Substitutions in a minibinder against a Herpetosiphon response regulator receiver protein

A loop proline, flanked by a lysine and a phenylalanine, marks the site on this target, a response regulator receiver protein from Herpetosiphon. Beside it lies a helical surface of mixed hydrophobic and acidic side chains. The binder is a helical protein of 91 residues. Every complex described here is a computed model, and every binding outcome is a prediction drawn from those models, not a measurement.

Target sequence: MTTHILVVDDEPSIRELFEDVLGDEGYVVHTVATGHQALAVYQTMPLDLIFIDIMMPEMDGITLCRRITTIPGMTQPPIILMSGGTTVTTIDGPYQAFLAKPFDLTNLLQLIHTLLSSEQS

Starting binder: SPYYTPAEALFIQLAQGMQFALDRGKEDIALKHFQYMVEDLDLTEEQLETLKELAEEAGEKFGEALERAKEILEKEGSEKAFDYLMENVLN

A model of the two together, with the target as the first chain:
């Protein structure tokens, strides 16, 4: 089975980091720079996991996360929020985990494995 | 340190990505992460000091080599700065 992961981050260097790290693990990685691009991808294909950076221009990651829950006809995958420079641990919303940058890449891979395994049970 | 500025967080994240690629023999990918670190970030003195502290775990030679690589970057470009680091620190 092919695992499809969407990464939403306006920083191009972070998008390339995810493509390298997750691609090396055999995941099919889709990266987009904006919340609107993320909504377009979400509506065109099933996704197994979504990473969303909170601090993005125009549509922030919290808004994007909530917008995804309003799109009918799709099974919502686990959502992981990401933040740079500030830890935000009290955000309510439809997400399963929070990653403060910088995060350990080994811990990132373990988190993905855990979330994908829980979905299979 | 419990908190980083966004630029510090990004720099450290990219440094981890560079090391991840090097550990797996992917020098071209490591160079790309290095280029983002040094070409797209305007490092402050505070960010340089944070980097030197992180490099302390990797040894004093890493900190000195990074400062020399920055000089090479400004004069000769990112590919030559990366080659210097590979020859003197990461190899």
């Amino acid at each position: 089975m092919t695992t499809h992961i969407l990464v939403v981050d306006d920083e191009p260097s972070i998008r390339e980091l995810f493509e390298d790290v997750l691609g090396d693990e055999g995941y099919v990685v889709h990266t987009v720079a904006t919340g609107h691009q993320a909504l377009a991808v979400y509506q065109t294909m099933p996704l197994d996991l979504i990473f969303i950076d909170i601090m993005m221009p125009e549509m922030d990651g919290i808004t994007l996360c909530r917008r995804i829950t309003t799109i009918p006809g799709m099974t919502q995958p686990p959502i992981i929020l990401m933040s740079g420079g500030t830890t935000v641990t009290t955000i309510d919303g439809p997400y399963q985990a929070f990653l403060a940058k910088p995060f350990d890449l080994t811990n990132l891979l373990q988190l993905i494995h855990t979330l994908l395994s829980s979905e299979q049970s | 340190s419990p908190y980083y500025t966004p630029a510090e967080a990004l720099f450290i994240q990219l440094a981890q990505g560079m090391q991840f690629a090097l550990d797996r023999g992917k020098e071209d990918i490591a160079l790309k992460h290095f280029q983002y670190m040094v070409e797209d970030l305007d490092l402050t003195e505070e960010q340089l000091e944070t980097l030197k502290e992180l490099a302390e775990e990797a040894g004093e030679k890493f900190g000195e080599a990074l400062e020399r690589a920055k000089e090479i970057l400004e004069k000769e470009g990112s590919e030559k700065a990366f080659d210097y680091l590979m020859e003197n620190v990461l190899n």

Each mutant is made from the best design so far, the incumbent, and compared with it. Residues belong to the binder unless marked as the target's.

1. Consider His33 to Tyr, which is predicted to improve binding. On helix 2, the histidine rests against target Leu17. Tyrosine keeps that contact and adds hydrogen bonds to target Asp20 and the backbone of target Glu16 and Leu17, so its longer reach and hydroxyl probably suit this partly acidic surface. Target Asp20 also gains a salt bridge from Lys32 while losing its packing with Ile29. Tyr33 is carried forward.

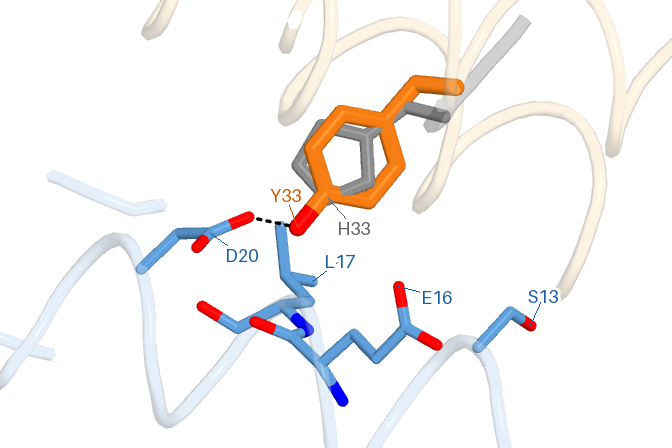
His33 to Tyr, with the old side chain in gray, the new one in orange, and target Ser13, Glu16, Leu17 and Asp20 in blue. Each close-up shows one of several predicted models, with close polar atoms joined by dashes; a bond that most other predictions lack is treated as absent in the text.

2. Ala9 to Asn with Gly17 to Val, compared with the incumbent, is predicted to reduce affinity. Both sit on helix 1. Position 9 shifts from target Lys101 to Pro102, and valine presses on target Leu17 and Leu105, which glycine only grazes. Tyr4, Leu14 and Gln16 lose packing, perhaps because added bulk displaces the helix, though neither substitution is isolated.

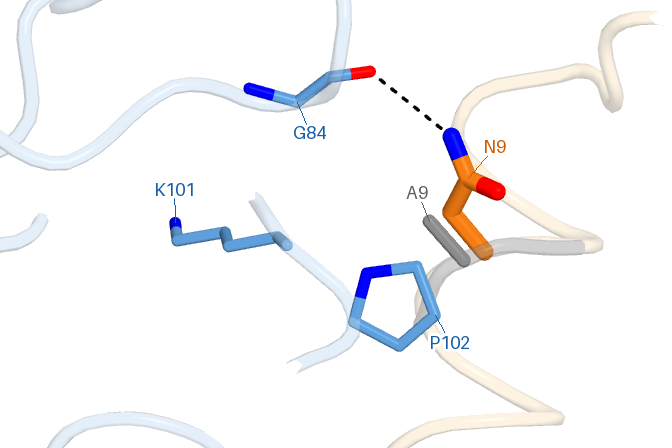
Ala9 to Asn beside target Gly84, Lys101 and Pro102.

3. Gln13 to Leu is likely a wash for predicted binding. This helix 1 glutamine lies against target Ile14, Leu17, Pro102 and Phe103 and hydrogen-bonds to the backbone of the last. Leucine keeps the packing and adds target Lys101, while Gln16 takes over the backbone bond, which may even out the exchange. The incumbent stays.

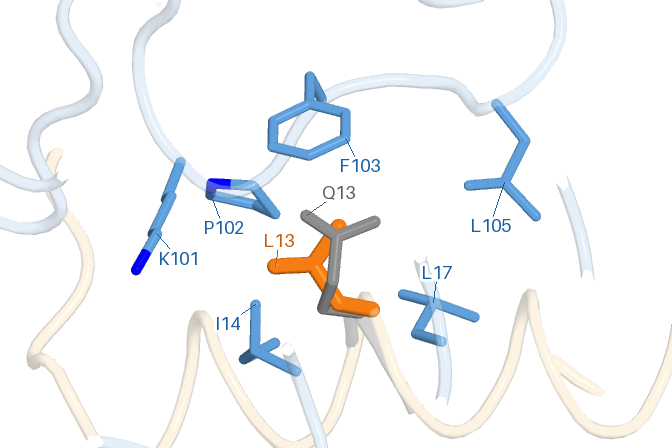
Gln13 to Leu among target Ile14, Leu17, Lys101, Pro102 and Phe103.

4. Next to the incumbent, the Gln16 to Asn mutant is predicted to bind far worse. Glutamine reaches from helix 1 to target Leu105, whereas asparagine holds no steady contact. Both carry an amide, so the missing methylene is the probable cause.

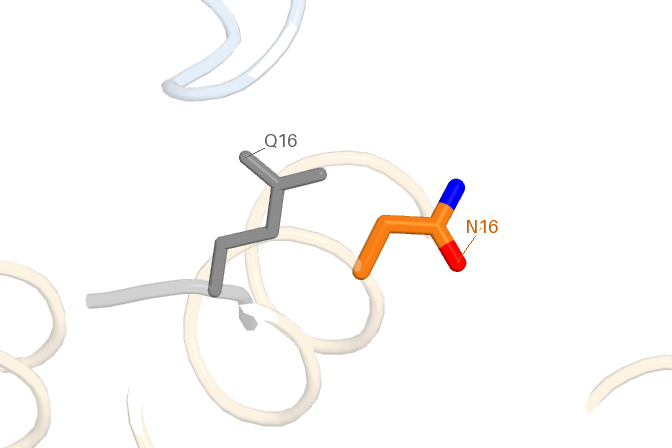
Gln16 to Asn, with the old binder laid onto the new pose and no target residue near enough to draw.

5. Consider Phe20 to Tyr with Asp40 to His, a pair expected to improve binding. The ring at position 20, on helix 1, leaves target Asp20 but stays on target Val21, Asp24 and Leu105, and now hydrogen-bonds to target Asp24 and Glu25. Arg24 gains a salt bridge to target Glu25, Gln16 bonds to the target Phe103 backbone, and Tyr36 switches from target Glu16 to Glu11. Position 40 has no steady contact in either form, making tyrosine the likelier, though unproven, contributor. Both substitutions are kept.

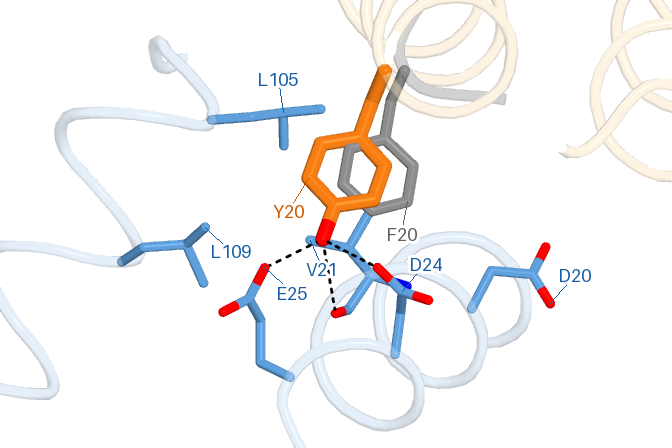
Phe20 to Tyr with target Val21, Asp24, Glu25 and Leu105.

6. Leu14 to Ser with Tyr36 to Asn is predicted to reduce affinity sharply relative to the incumbent. The original side chains, from helices 1 and 2, both cover target Ser13, which their smaller replacements hardly reach. The Tyr36 hydrogen bond to target Glu11 disappears, and Gln16 releases target Leu105. Uncovering this part of the site may loosen the rest.

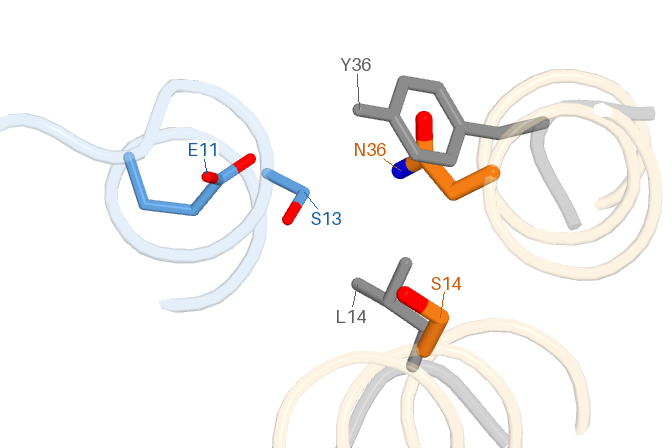
Tyr36 to Asn and Leu14 to Ser near target Glu11 and Ser13.

7. Gln13 to Asn with Tyr20 to Phe is likely a major setback for modelled binding. The mutant has no reliable placement on the target, so its contacts cannot be read. Phenylalanine lacks the hydroxyl that bonds to target Asp24 and Glu25, but earlier designs dock with it. Suspicion therefore leans toward Asn13, which may be too short and polar for its hydrophobic surroundings.

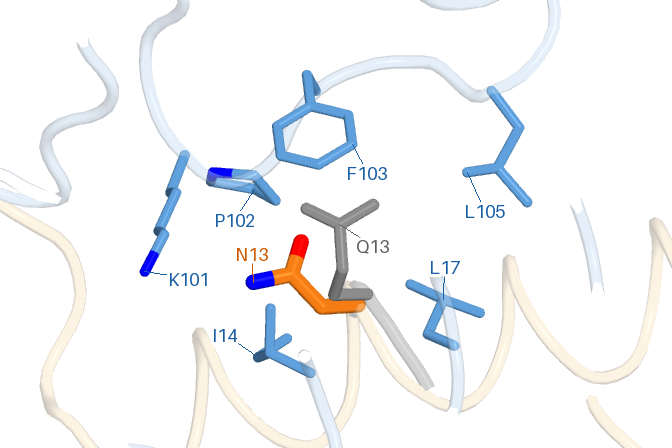
Gln13 to Asn, laid onto the incumbent's pose, with target Ile14, Leu17, Pro102 and Phe103.

8. Next to the incumbent, the Glu45 to Lys mutant is expected to bind about equally well. Neither side chain engages the target from this spot on helix 3. Arg24 loses its salt bridge to target Glu25 at no evident cost. The substitution is not adopted here.

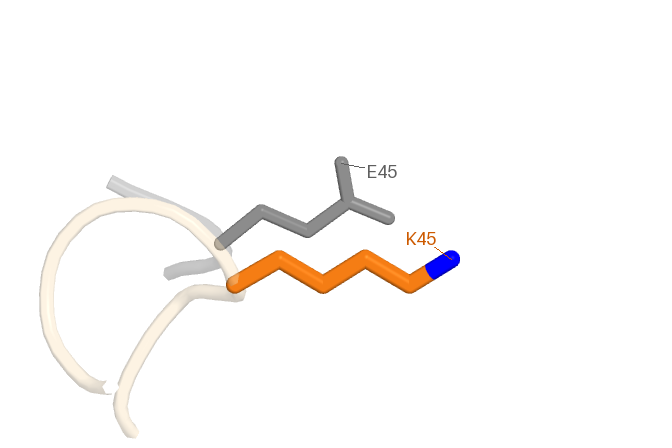
Glu45 to Lys, with no target residue close enough to draw.

9. Consider Leu14 to Ser with Tyr20 to Trp, which leaves predicted binding about where it is. Serine again gives up most contact with target Ser13. Tryptophan loses the hydrogen bonds of tyrosine but spreads over target Asp20, Val21, Asp24 and Leu105, possibly compensating through packing. The tolerance of Ser14 here points to Tyr36 as the costlier loss in mutant 6. The incumbent stands.

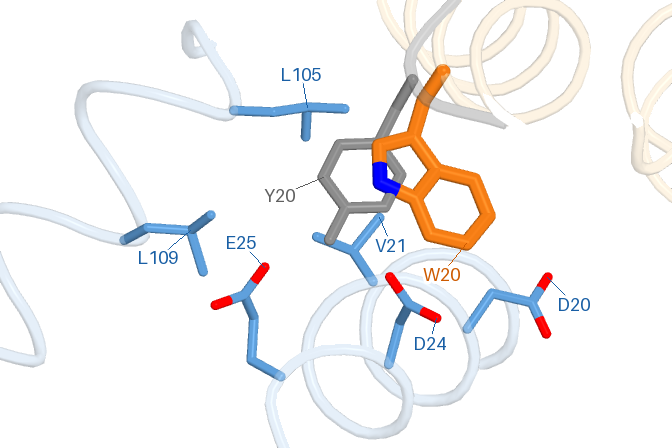
Tyr20 to Trp with target Asp20, Val21, Asp24, Glu25 and Leu105.

10. Tyr4 to Ile with Leu10 to Phe, compared with the incumbent, is predicted to weaken affinity greatly. Tyr4, in the loop before helix 1, lies on target Pro102, and isoleucine loses that contact. On helix 1, position 10 keeps target Glu11 but trades hydrophobic target Ile14 for Ser13. Aromatic rings pair well with proline, as leucine does with isoleucine, so either loss could matter.

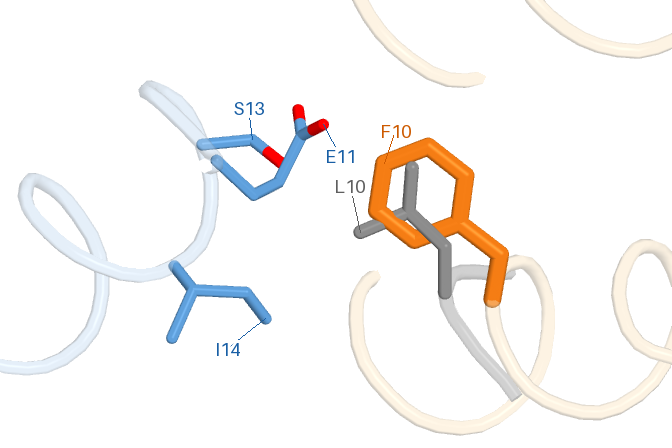
Leu10 to Phe beside target Glu11, Ser13 and Ile14.

11. Gln19 to Arg is likely neutral for predicted binding. Although it sits on helix 1, neither residue makes lasting contact with the target, so the added charge apparently finds no partner. Gln19 stays.

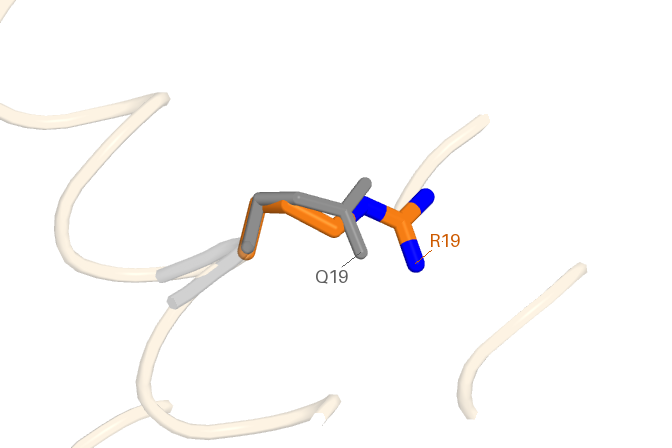
Gln19 to Arg, with no target residue within drawing distance.

12. Next to the incumbent, the mutant with Ala9 to Ile and Gln13 to Phe binds about equally well in the model. Isoleucine settles on target Lys101 and Pro102, which alanine only brushes. Phenylalanine retains the packing of glutamine and adds target Lys101, but gives up the backbone bond to target Phe103, while Tyr20 slips off target Leu105. Gains and losses seem to cancel, and neither substitution is kept.

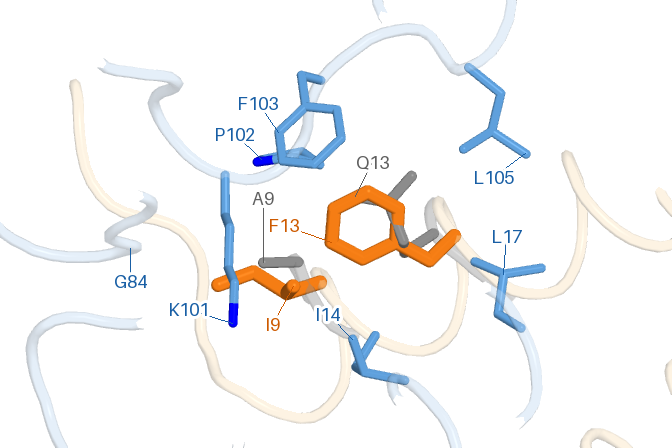
Gln13 to Phe and Ala9 to Ile among target Ile14, Leu17, Lys101, Pro102 and Phe103.

13. Consider Gln13 to Leu, Lys26 to Asn, Ile29 to Thr and Lys32 to Gly, which together leave computed binding much the same. Leu13 lies against the target's proline loop, and position 29 remains marginal to target Asp20. Loop residue 26 loses its salt bridge to target Asp24, and helix 2 residue 32 loses those to target Glu16 and Asp20. These bridges may add little because water competes for the charges. The incumbent is unchanged.

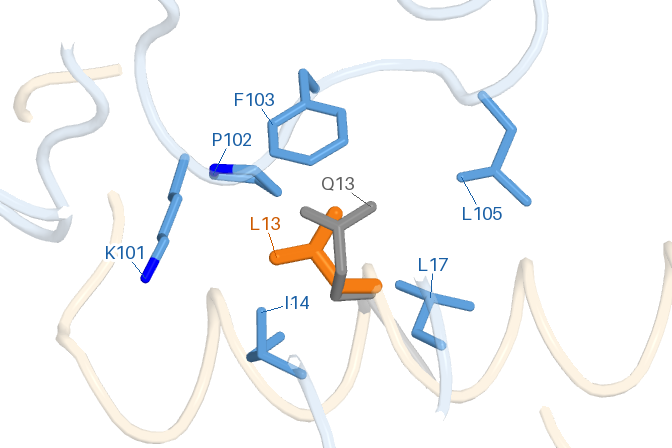
Gln13 to Leu with target Ile14, Lys101, Pro102 and Phe103.

14. Ala9 to Gly, Gln13 to Trp, Ile29 to Phe and Tyr33 to Phe together are predicted to leave affinity far below the incumbent's. No trustworthy complex emerges. Tryptophan may crowd the target loop, glycine may destabilize helix 1, and Phe33 has no hydroxyl for target Asp20, but the four substitutions cannot be separated.

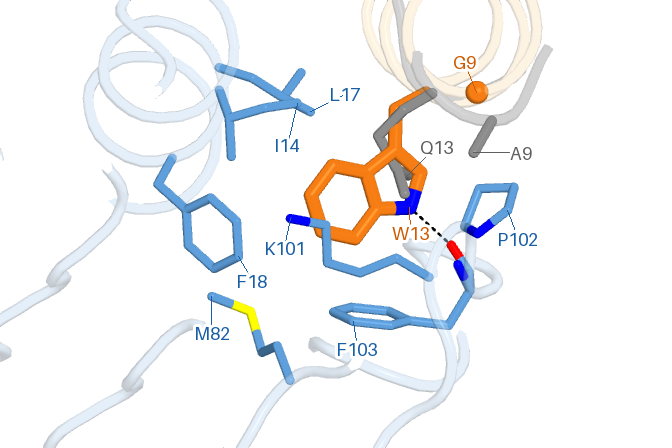
Gln13 to Trp and Ala9 to Gly with target Ile14, Leu17, Phe18, Met82 and Pro102.

15. Tyr4 to Gln with Tyr20 to Lys is likely a severe setback for predicted affinity. The binder's placement is uncertain, leaving only the old contacts as a guide. The mutant removes one ring from target Pro102 and another from target Val21 and Leu105. Any attraction between lysine and the nearby acids seems insufficient to compensate.

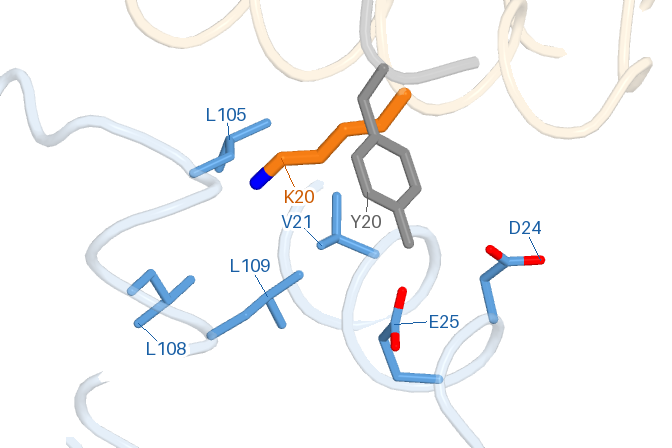
Tyr20 to Lys, laid onto the incumbent's pose, with target Val21, Asp24, Glu25 and Leu105.

16. Next to the incumbent, the mutant combining Thr5 to Ser, Gln13 to Leu, Glu39 to Gln and Glu45 to Lys is predicted to bind better. Position 13 gains target Lys101 while losing target Leu17 and its backbone hydrogen bond, and Ala9 closes on target Pro102. Positions 5, 39 and 45 have no steady contacts before or after. Since Leu13 and Lys45 are each neutral alone in earlier mutants, the contacts do not explain the gain, though less negative charge near an acidic site may help. All four substitutions are kept.

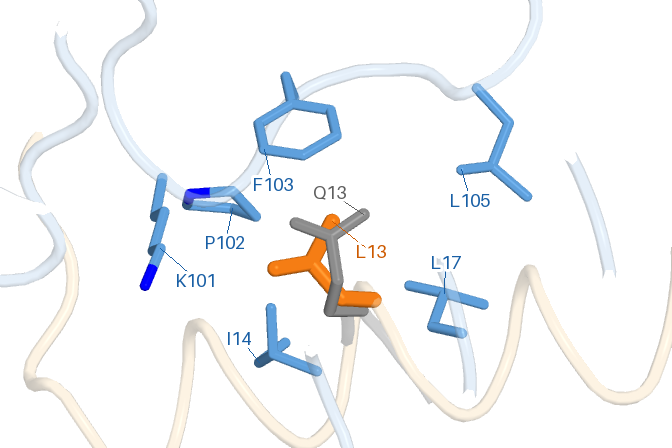
Gln13 to Leu beside target Ile14, Leu17, Lys101, Pro102 and Phe103.

17. Consider Gly17 to Ile, which is expected to worsen binding. Glycine skims target Leu17 and Leu105, whereas isoleucine lies against target Leu17 and Val21. The added contact does not itself explain the decline. As with valine in mutant 2, a branched side chain may keep helix 1 from seating closely. Gly17 stays.

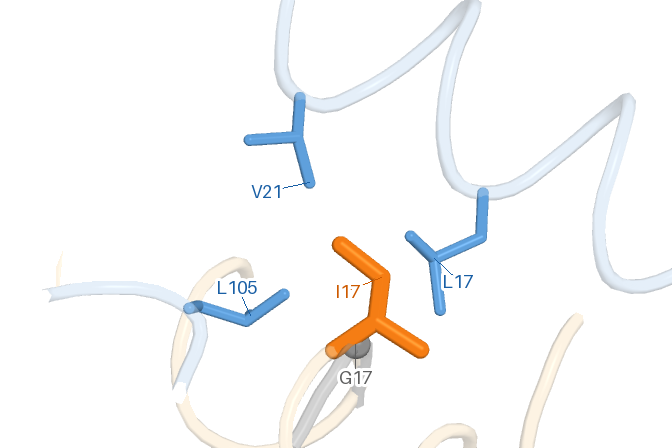
Gly17 to Ile with target Leu17, Val21 and Leu105.

The best design overall is mutant 16, predicted to bind far better than the start, with a confidently modelled interface. It carries Thr5 to Ser, Gln13 to Leu, Phe20 to Tyr, His33 to Tyr, Glu39 to Gln, Asp40 to His and Glu45 to Lys.

Final binder: SPYYSPAEALFILLAQGMQYALDRGKEDIALKYFQYMVQHLDLTKEQLETLKELAEEAGEKFGEALERAKEILEKEGSEKAFDYLMENVLN

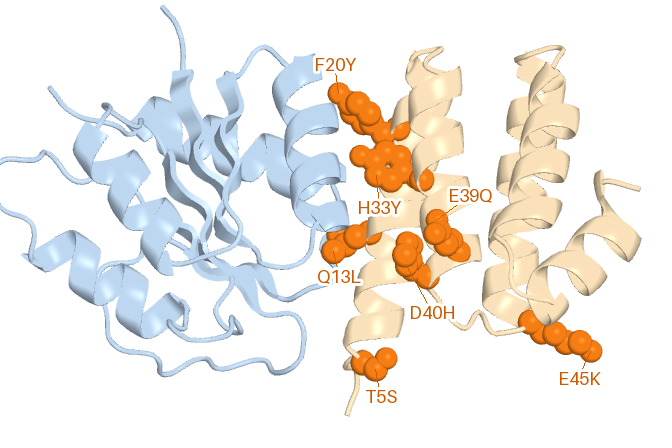
The final complex, with the target in pale blue, the binder in pale orange and side chains that differ from the start as orange spheres.

The predictions favor a binder that surrounds target Pro102 and Ile14 with Tyr4, Ala9, Leu10, Ile12 and Leu13. Position 13 also accepts glutamine or phenylalanine. Position 16 appears to need the length of glutamine to reach target Leu105, and position 20 suits an aromatic ring, with tyrosine and tryptophan both tolerated where hydrophobic and acidic surfaces meet. On helix 2, the models favor tyrosines at 33 and 36, bonding to target Asp20 and Glu11, while the lysine salt bridges look dispensable. They disfavor branched bulk at 17 and a shorter side chain at 16. On the less certain evidence of combined substitutions, they also argue against asparagine or tryptophan at 13, phenylalanine at 10, and removing the rings at 4, 20 and 36.